# Designing a Nanobody Against Alpha-Ribazole Phosphatase

The target is an alpha-ribazole phosphatase from Chloroflexota bacteria. The site considered here spans a helical surface and a neighbouring loop and strand, mixing nonpolar patches with charged side chains. Every structure and binding effect described is a computational prediction, not a measurement.

Target sequence: MFGLLLVRHGDTELNSTERYWGSTNVKLSDAGFRQAERLRDRLSTERIDAIYASDLSRASATAEIIASSHRLDVIICAELREMNFGELEGLTFNEISQLYPEVTELWLQRSPKLKYPGGESVDEFNSRVSQFVGRLKKHAPQETILIVAHSGSLRSLMCYLLGIGAERWWQFRLDLASLTILETYPPGAILNLLNDLSHLR

Starting nanobody: EVQLVESGGGVVQPGGSLRLSCAASGFEFSNYQMSWVRQAPGKGPEWVSRITGVVGIAYYADSVKGRFTISRDNSKNTLYLQMNSLRPEDTALYYCARWDARKRSIDSSSQGTLVTVSS

In silico complex, binder last:
Amino acid sequence: MFGLLLVRHGDTELNSTERYWGSTNVKLSDAGFRQAERLRDRLSTERIDAIYASDLSRASATAEIIASSHRLDVIICAELREMNFGELEGLTFNEISQLYPEVTELWLQRSPKLKYPGGESVDEFNSRVSQFVGRLKKHAPQETILIVAHSGSLRSLMCYLLGIGAERWWQFRLDLASLTILETYPPGAILNLLNDLSHLR
Amino acid sequence: EVQLVESGGGVVQPGGSLRLSCAASGFEFSNYQMSWVRQAPGKGPEWVSRITGVVGIAYYADSVKGRFTISRDNSKNTLYLQMNSLRPEDTALYYCARWDARKRSIDSSSQGTLVTVSS
Repeated sequence: MFGLLLVRHGDTELNSTERYWGSTNVKLSDAGFRQAERLRDRLSTERIDAIYASDLSRASATAEIIASSHRLDVIICAELREMNFGELEGLTFNEISQLYPEVTELWLQRSPKLKYPGGESVDEFNSRVSQFVGRLKKHAPQETILIVAHSGSLRSLMCYLLGIGAERWWQFRLDLASLTILETYPPGAILNLLNDLSHLR
Repeated sequence: EVQLVESGGGVVQPGGSLRLSCAASGFEFSNYQMSWVRQAPGKGPEWVSRITGVVGIAYYADSVKGRFTISRDNSKNTLYLQMNSLRPEDTALYYCARWDARKRSIDSSSQGTLVTVSS
């Protein structure tokens, strides 16, 4: 019925540390700002009828830059936040494996029962992302909607819309500042473009 | 509760400058686009300027472009309006406002501070 443009936020100040940053409000880097400008230029000729973004600044800043060429407001949606890793925020996978072996076991098994200590569960995460789809129901056919968010939340959204089990999230690659395009239909969606980076060349 | 408290109004000569401040509390300041609105005596409200939440992309009404500068400091939850080259027609009650992107309307505003430009 309507088109979805999915954008993963641009590069961040801490992106190169190989640490897990979910709910921690890591800022867009100078390189990330330039990536968002490339996305702005690429999308400037597209009809966009609404822009939604996660309330984490790396995503909302990317969205604000894109929106500047469309004269649209960015609608902030906390449902689009990245996974809240809780006590694991800022750790590498090796550090997590040593400090939280039980969590690591469930993580590698892709268990829906995984709950990050001090954070959220996989079920809670997937549930809030699926609730965001309810906000899209007000949009008419032929509209095109931009969503700027994170690797985890966008992959969860894709699994939901495509009718793929949420545990299969790992099968989609979404690089920083990538563009993915879906078309929604009453029983599901079509994936038209995945992880496109051509605007960054 | 959402609170917006402005300051910095007063009387100034034509060609002068004033800086308005708006302190915000009770909400996540960086999630919201903020605006300055003015209302001259006997007239309806006039949008002056707005600024985006995180990047701080600024937009201005034609009547103030080049003379006024909107800014924000998200670490202090404060919005500013630097007004230069003031003219008598800038005389108005100035207030800051929070924009609701979903409703496309102002959902909270301050009470206002009077700016008078006269010799």

Residues are numbered sequentially along each chain, without an antibody scheme, and belong to the nanobody unless assigned to the target. Each round edits the running best, initially the starting design, and its edits are carried forward only if they improve the prediction.

## The CDR2 and CDR3 contacts

At the outset, the nanobody's second binding loop, CDR2, wraps around target Glu64 on a helix. Its third, CDR3, lies along target Asp73, Ile75 and Ile76.

Round 1 combines Thr52→Tyr, Trp99→Ser and Ala101→Ser. Thr52 rests against and hydrogen-bonds to target Glu64, Trp99 bonds to target Asp73, and Ala101 touches target Asp73 and Ile75. The variant is a far poorer predicted binder, with no reliable placement on the target. Disrupting hydrogen bonds in both loops is a plausible cause.

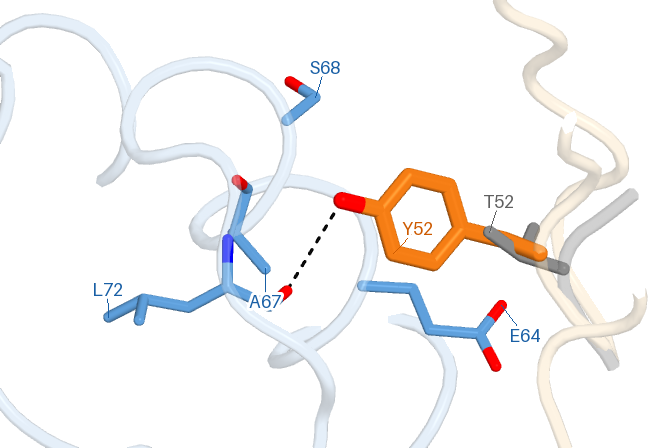
Thr52→Tyr near target Glu64, Ala67 and Ser68, with the old side chain gray, the new one orange and target residues blue. These views use one predicted model apiece and draw its polar contacts as dashes; the description keeps to bonds found in a majority of the models.

Round 2 makes Asn31→Lys, Val54→Lys and Ala101→Tyr. Asn31 grazes target Asp55 and Ile76, Val54 contacts target Ala61 and bonds through its backbone to target Glu64, and Ala101 meets target Asp73 and Ile75. The predicted effect is strongly negative. No dependable complex emerges, perhaps because the larger side chains crowd close contacts.

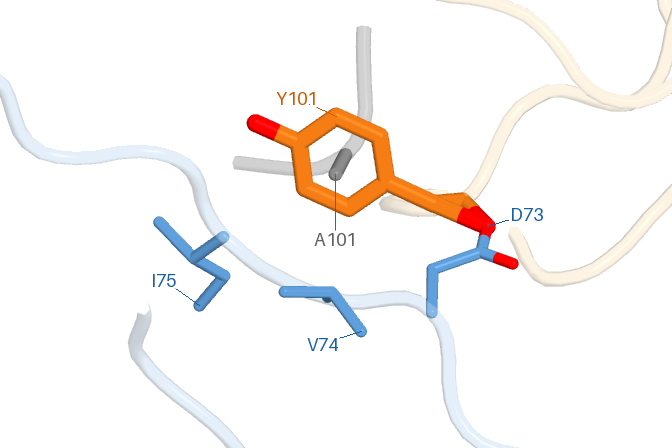
Ala101→Tyr beside target Asp73, Val74 and Ile75.

Round 3 tests Ile57→Met, where the isoleucine leans on target Ser68. The result is a poorer predicted binder whose position is uncertain. Flexible methionine may hold this edge less firmly than branched isoleucine.

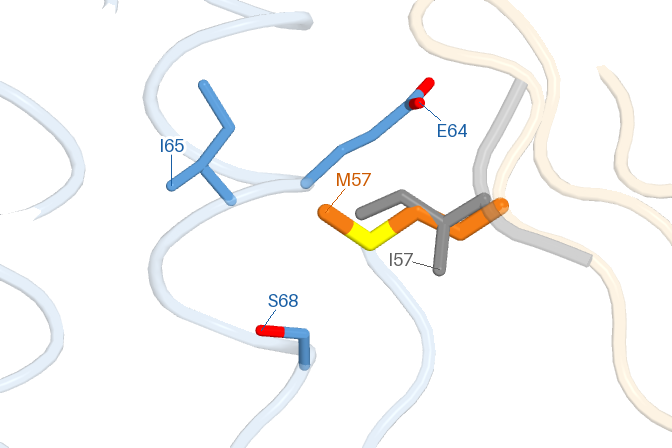
Ile57→Met beside target Glu64, Ile65 and Ser68.

## Between the helix and the strand

Round 4 introduces Gly53→Gln, replacing a residue whose backbone hydrogen-bonds to target Glu64. The predicted effect is positive, and this becomes the running best. Gln53 bonds instead to the backbone of target Val74, while Asn31 settles against target Ile76 and Val54 leaves target Ala61. The glutamine amide probably helps by reaching a main-chain partner that glycine cannot.

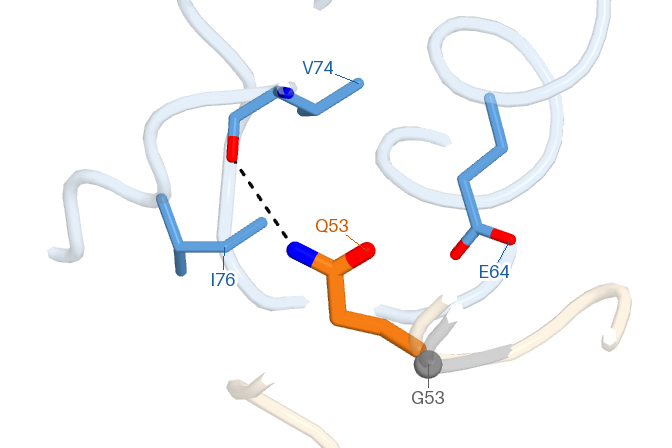
Gly53→Gln among target Glu64, Val74 and Ile76.

Round 5 makes Val55→Ala. The valine nestles among target Phe33, Ala61, Glu64 and Ile65, with its backbone bonded to that glutamate. This gives a much poorer predicted binder that cannot be placed with confidence. In this sequence context, the loop seems to depend on valine's nonpolar bulk.

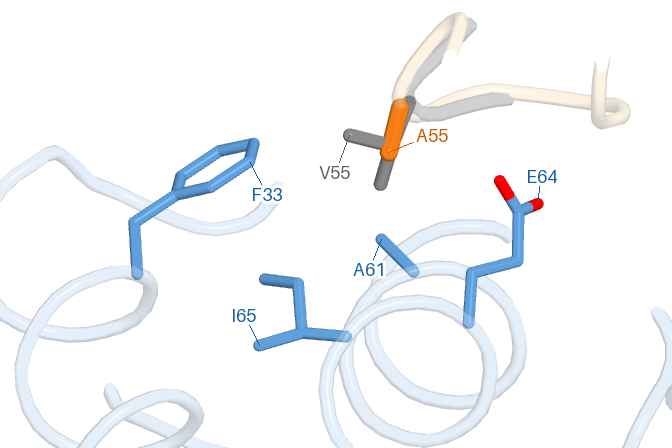
Val55→Ala, overlaid on the earlier design's pose, with target Phe33, Ala61, Glu64 and Ile65.

Round 6 joins Tyr59→Phe, Ala101→Val and Arg102→Lys. Tyr59 brushes target Ser68, and Ala101 contacts target Asp73. Arg102 lies on target Ile75 and bonds to the target's Ile76 backbone, close to the like-charged target Arg135. The predicted effect is large and negative, leaving the binding mode unresolved. Valine may be too bulky, or lysine may fail to reproduce arginine's hydrogen bonding, but the edits cannot be separated.

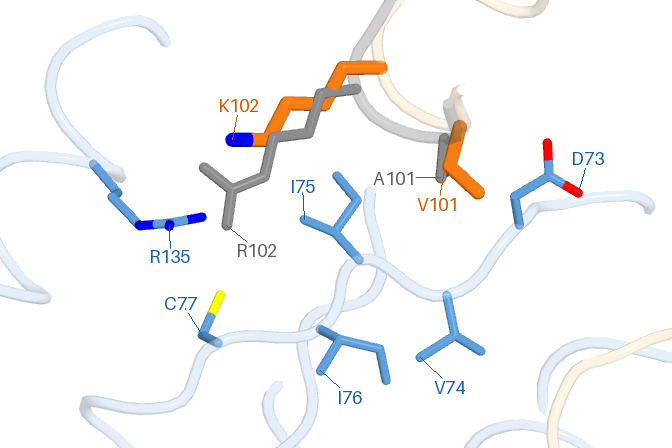
Arg102→Lys and Ala101→Val along target Asp73 to Cys77 and Arg135.

Round 7 applies Thr52→Arg, Val54→Gly and Arg102→Met. Thr52 and the Val54 backbone bond to target Glu64, Val54 now touches target Ser57, and Arg102 holds target Ile75 and Ile76. A far poorer predicted binder results, without a trustworthy orientation. Arginine may not fit threonine's space, glycine may loosen the loop, and methionine cannot donate a side-chain hydrogen bond.

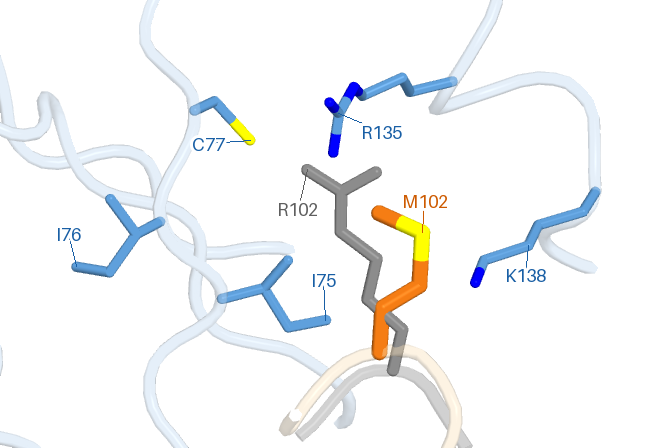
Arg102→Met near target Ile75, Ile76, Arg135 and Lys138.

Round 8 tries Val55→Lys at the contact with target Phe33, Ala61, Glu64 and Ile65. The predicted effect is sharply negative, and no clear arrangement is found. The cost of burying a charge in this largely nonpolar patch probably outweighs any attraction to target Glu64.

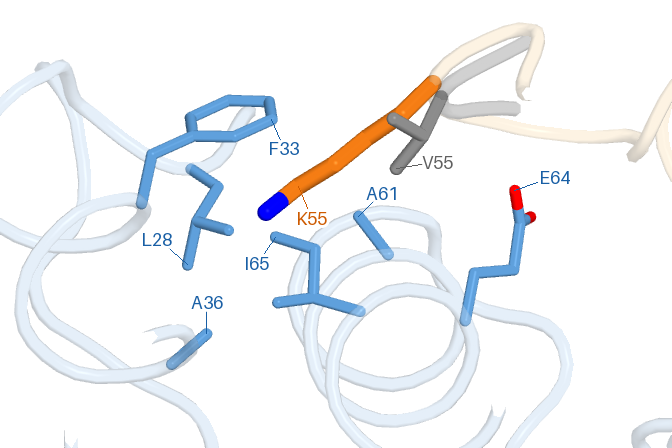
Val55→Lys, overlaid on the earlier design's pose, with target Phe33, Ala61, Glu64 and Ile65.

Round 9 makes Gln53→Ala, changing the side chain bonded to the target's Val74 backbone. The variant is a much poorer predicted binder. Its contacts revert to those seen with glycine: the Ala53 backbone bonds to target Glu64, Val54 regains target Ala61, and Asn31 leaves target Ile76. This again suggests that glutamine's reach is useful.

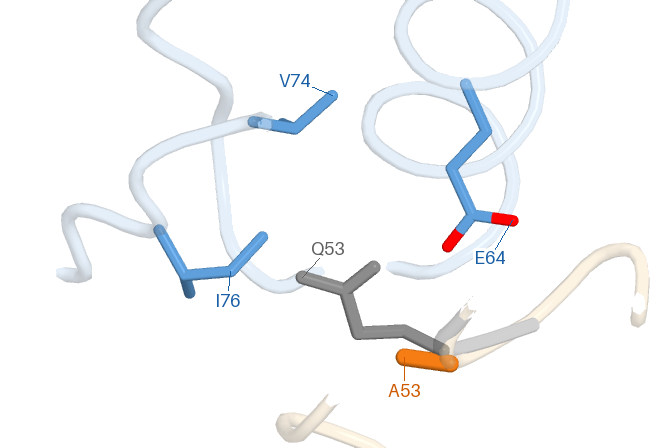
Gln53→Ala among target Glu64, Val74 and Ile76.

## The helix face and the charged rim

Round 10 combines Asn31→Leu, Val55→Ala and Arg102→Glu. Asn31 touches target Ile76, Val55 fills the patch by target Phe33, and Arg102 grips the strand near target Arg135. Together they yield a better predicted binder, and all are carried forward.

Glu102 stays on target Ile75 and forms salt bridges with target Arg135 and Lys138, while Leu31 rests on target Asp55. Ala55 keeps only target Ala61 and Glu64, but Val54 gains target Ala61 and Ile57 gains target Ile65. Gln53 exchanges its bond to target Val74 for contact with target Glu64. Since Val55→Ala alone is unfavorable, its companions apparently compensate, plausibly by turning charge repulsion into attraction, although this round isolates neither.

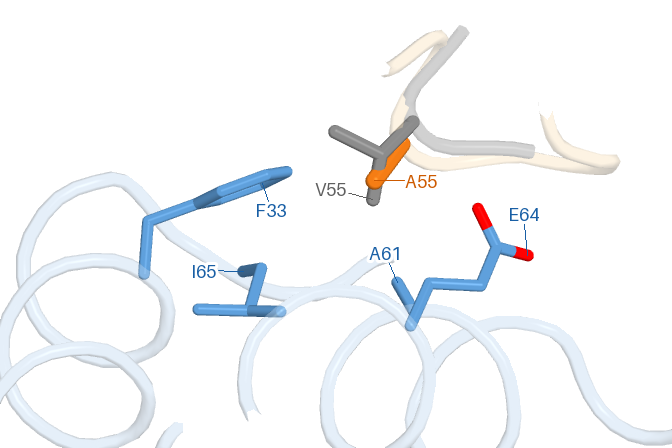
Val55→Ala facing target Phe33, Ala61, Glu64 and Ile65.

Round 11 brings Gln33→Ala, Arg104→Lys and Ser105→Arg. Gln33 hydrogen-bonds to target Asp73, Arg104 skims target Asp49 and Leu72, and Ser105 has no lasting contact. The predicted effect is positive, so these edits join the running best.

Lys104 only grazes target Asp73, and neither Ala33 nor Arg105 engages the target steadily. However, Trp99 now presses against target Asp73, Gln53 trades target Glu64 for its bond to target Val74, and Ile57 releases target Ile65. The benefit may be indirect, as the edited residues' own contacts do not explain it.

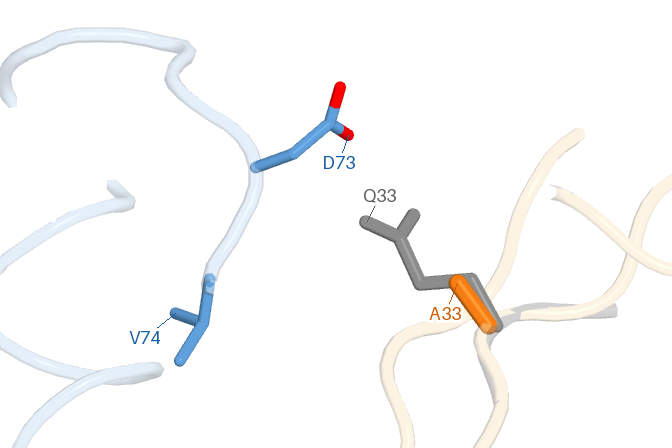
Gln33→Ala beside target Asp73 and Val74.

Round 12 makes Tyr59→Arg, Ala101→Gly and Glu102→Tyr. Tyr59 now lies against target Arg71, Ala101 against target Asp73 and Ile75, and Glu102 pairs with target Arg135 and Lys138. This is a far poorer predicted binder. Arg59 bonds to the target's Ser68 backbone but puts positive charge against target Arg71. Gly101 scarcely reaches the surface, and Tyr102 contacts target Ile75 and Lys138 without salt bridges. Worse charge matching and lost packing probably both contribute.

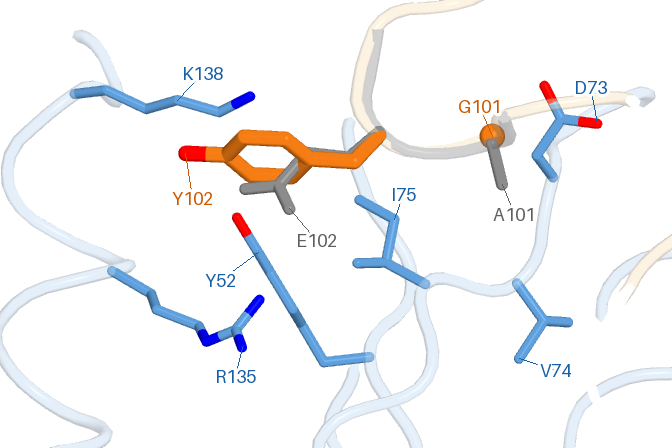
Glu102→Tyr and Ala101→Gly near target Asp73, Ile75, Arg135 and Lys138.

Round 13 tests Ala55→Asp, where alanine sits against target Ala61 and Glu64. The predicted effect is strongly negative, with no convincing complex. Repulsion from target Glu64 is likely, and the lysine result suggests that neither charge suits this patch.

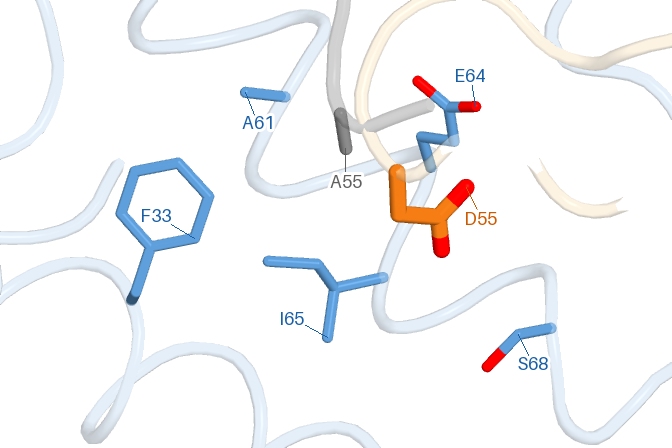
Ala55→Asp facing target Phe33, Ala61, Glu64 and Ile65.

## The flanks of the helix and strand

Round 14 groups Leu31→Met, Gly56→Thr and Ile57→Arg. Leu31 contacts target Asp55, Gly56 brushes target Glu64, and Ile57 contacts target Ser68. The outcome is a much poorer predicted binder. Met31 and Gln53 both gain target Ile76, Arg57 retains target Ser68, and Thr56 touches target Ala61 and bonds to target Glu64. Ala55, however, loses its hold on the helix, suggesting that the new contacts come at the price of a displaced loop.

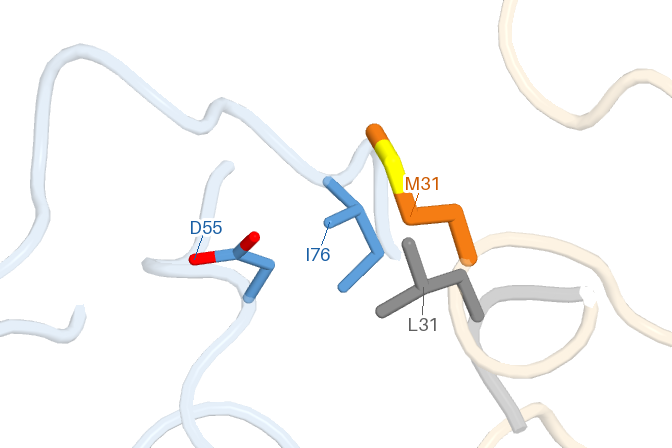
Leu31→Met beside target Asp55 and Ile76.

Round 15 isolates Glu102→His, at the residue that lies on target Ile75 and bridges to target Arg135 and Lys138. Here the predicted effect is negative. Histidine keeps the packing and hydrogen-bonds to target Arg135 and the target's Ile76 backbone, while Ala55 gains target Ile65. These contacts appear to be worth less than glutamate's salt bridges.

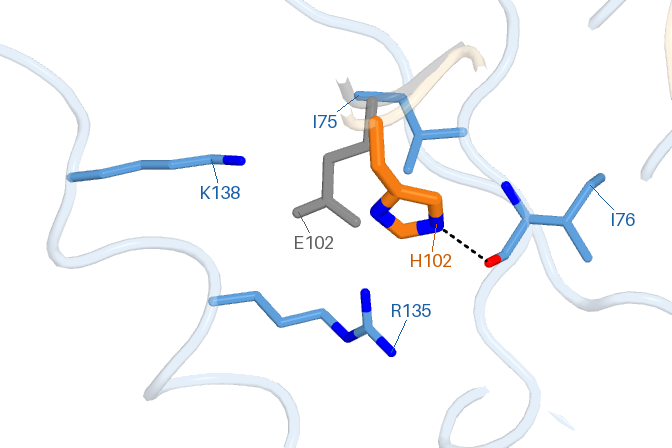
Glu102→His near target Ile75, Ile76, Arg135 and Lys138.

Round 16 combines Leu31→Tyr, Gln53→Lys and Val54→Asp. Leu31 meets target Asp55, Gln53 bonds to target Val74, and Val54 covers target Ser57 and Ala61 while its backbone bonds to target Glu64. The variant is a far poorer predicted binder with no settled position. Aspartate may repel target Glu64, and lysine may be a poor substitute for glutamine's amide.

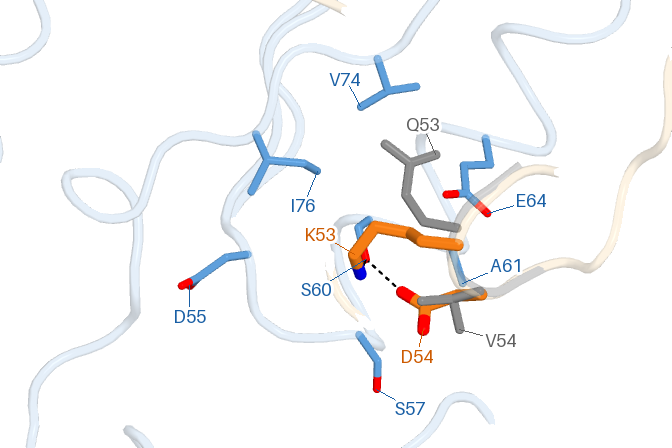
Val54→Asp and Gln53→Lys near target Ser57, Ala61, Glu64 and Val74.

Round 17 applies Gln53→Lys, Tyr59→Phe and Glu102→Asp. The old residues engage, respectively, the target's Val74 backbone, its Arg71, and its Ile75, Arg135 and Lys138. The predicted effect is heavily negative, and the complex is too uncertain to interpret. Shorter aspartate may miss the salt bridges, though Gln53→Lys, shared with the previous round, could equally be responsible.

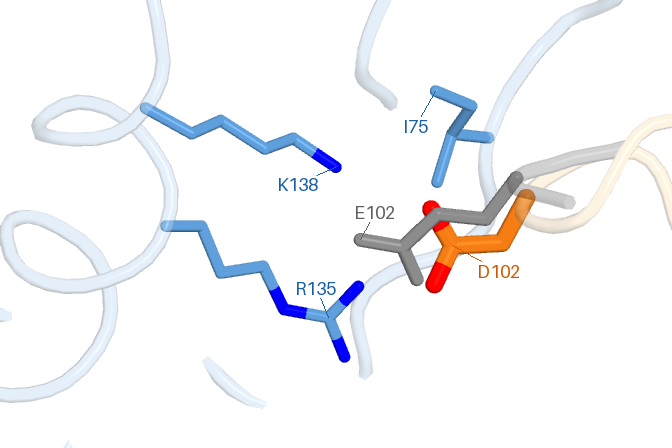
Glu102→Asp near target Ile75, Arg135 and Lys138.

## The whole interface

The overall best is the round 11 design, a far better predicted binder than the start, with a confidently modelled interface. It carries Asn31→Leu, Gln33→Ala, Gly53→Gln, Val55→Ala, Arg102→Glu, Arg104→Lys and Ser105→Arg.

Final nanobody: EVQLVESGGGVVQPGGSLRLSCAASGFEFSLYAMSWVRQAPGKGPEWVSRITQVAGIAYYADSVKGRFTISRDNSKNTLYLQMNSLRPEDTALYYCARWDAEKKRIDSSSQGTLVTVSS

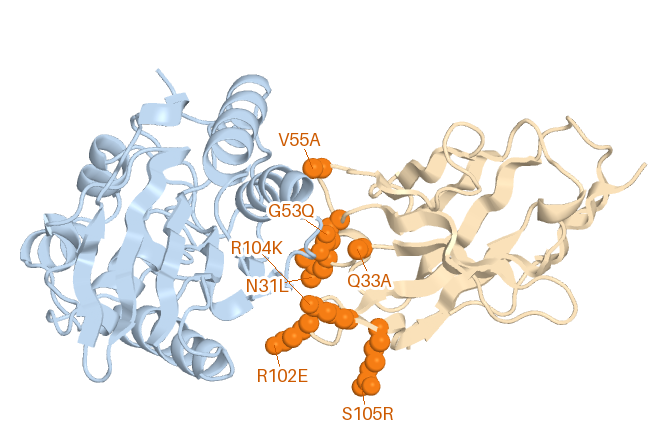
The final complex, with the target pale blue, the nanobody pale orange and side chains that differ from the start as orange spheres.

On the helix, the predictions favor compact, uncharged residues. Thr52 and the backbones of Val54 and Ala55 hydrogen-bond to target Glu64, while branched Ile57 covers target Ser68. Position 55 suits a small nonpolar side chain, with alanine favored only alongside Leu31 and Glu102.

Along the loop and strand, they favor an amide at position 53 long enough to reach the target's Val74 backbone, and glutamate at 102 opposite target Arg135 and Lys138. Single edits support both choices. Target Asp73 is held by a salt bridge from Arg50, a hydrogen bond from Trp99 and packing from Ala101, with Leu31 and Tyr59 covering the edges, although none of these positions is tested alone.

The predictions disfavor either charge at position 55, alanine at 53, methionine at 57 and loss of the negative charge at 102. More tentatively, the combined edits argue against bulky replacements at 52, charge at 54 and resizing Ala101.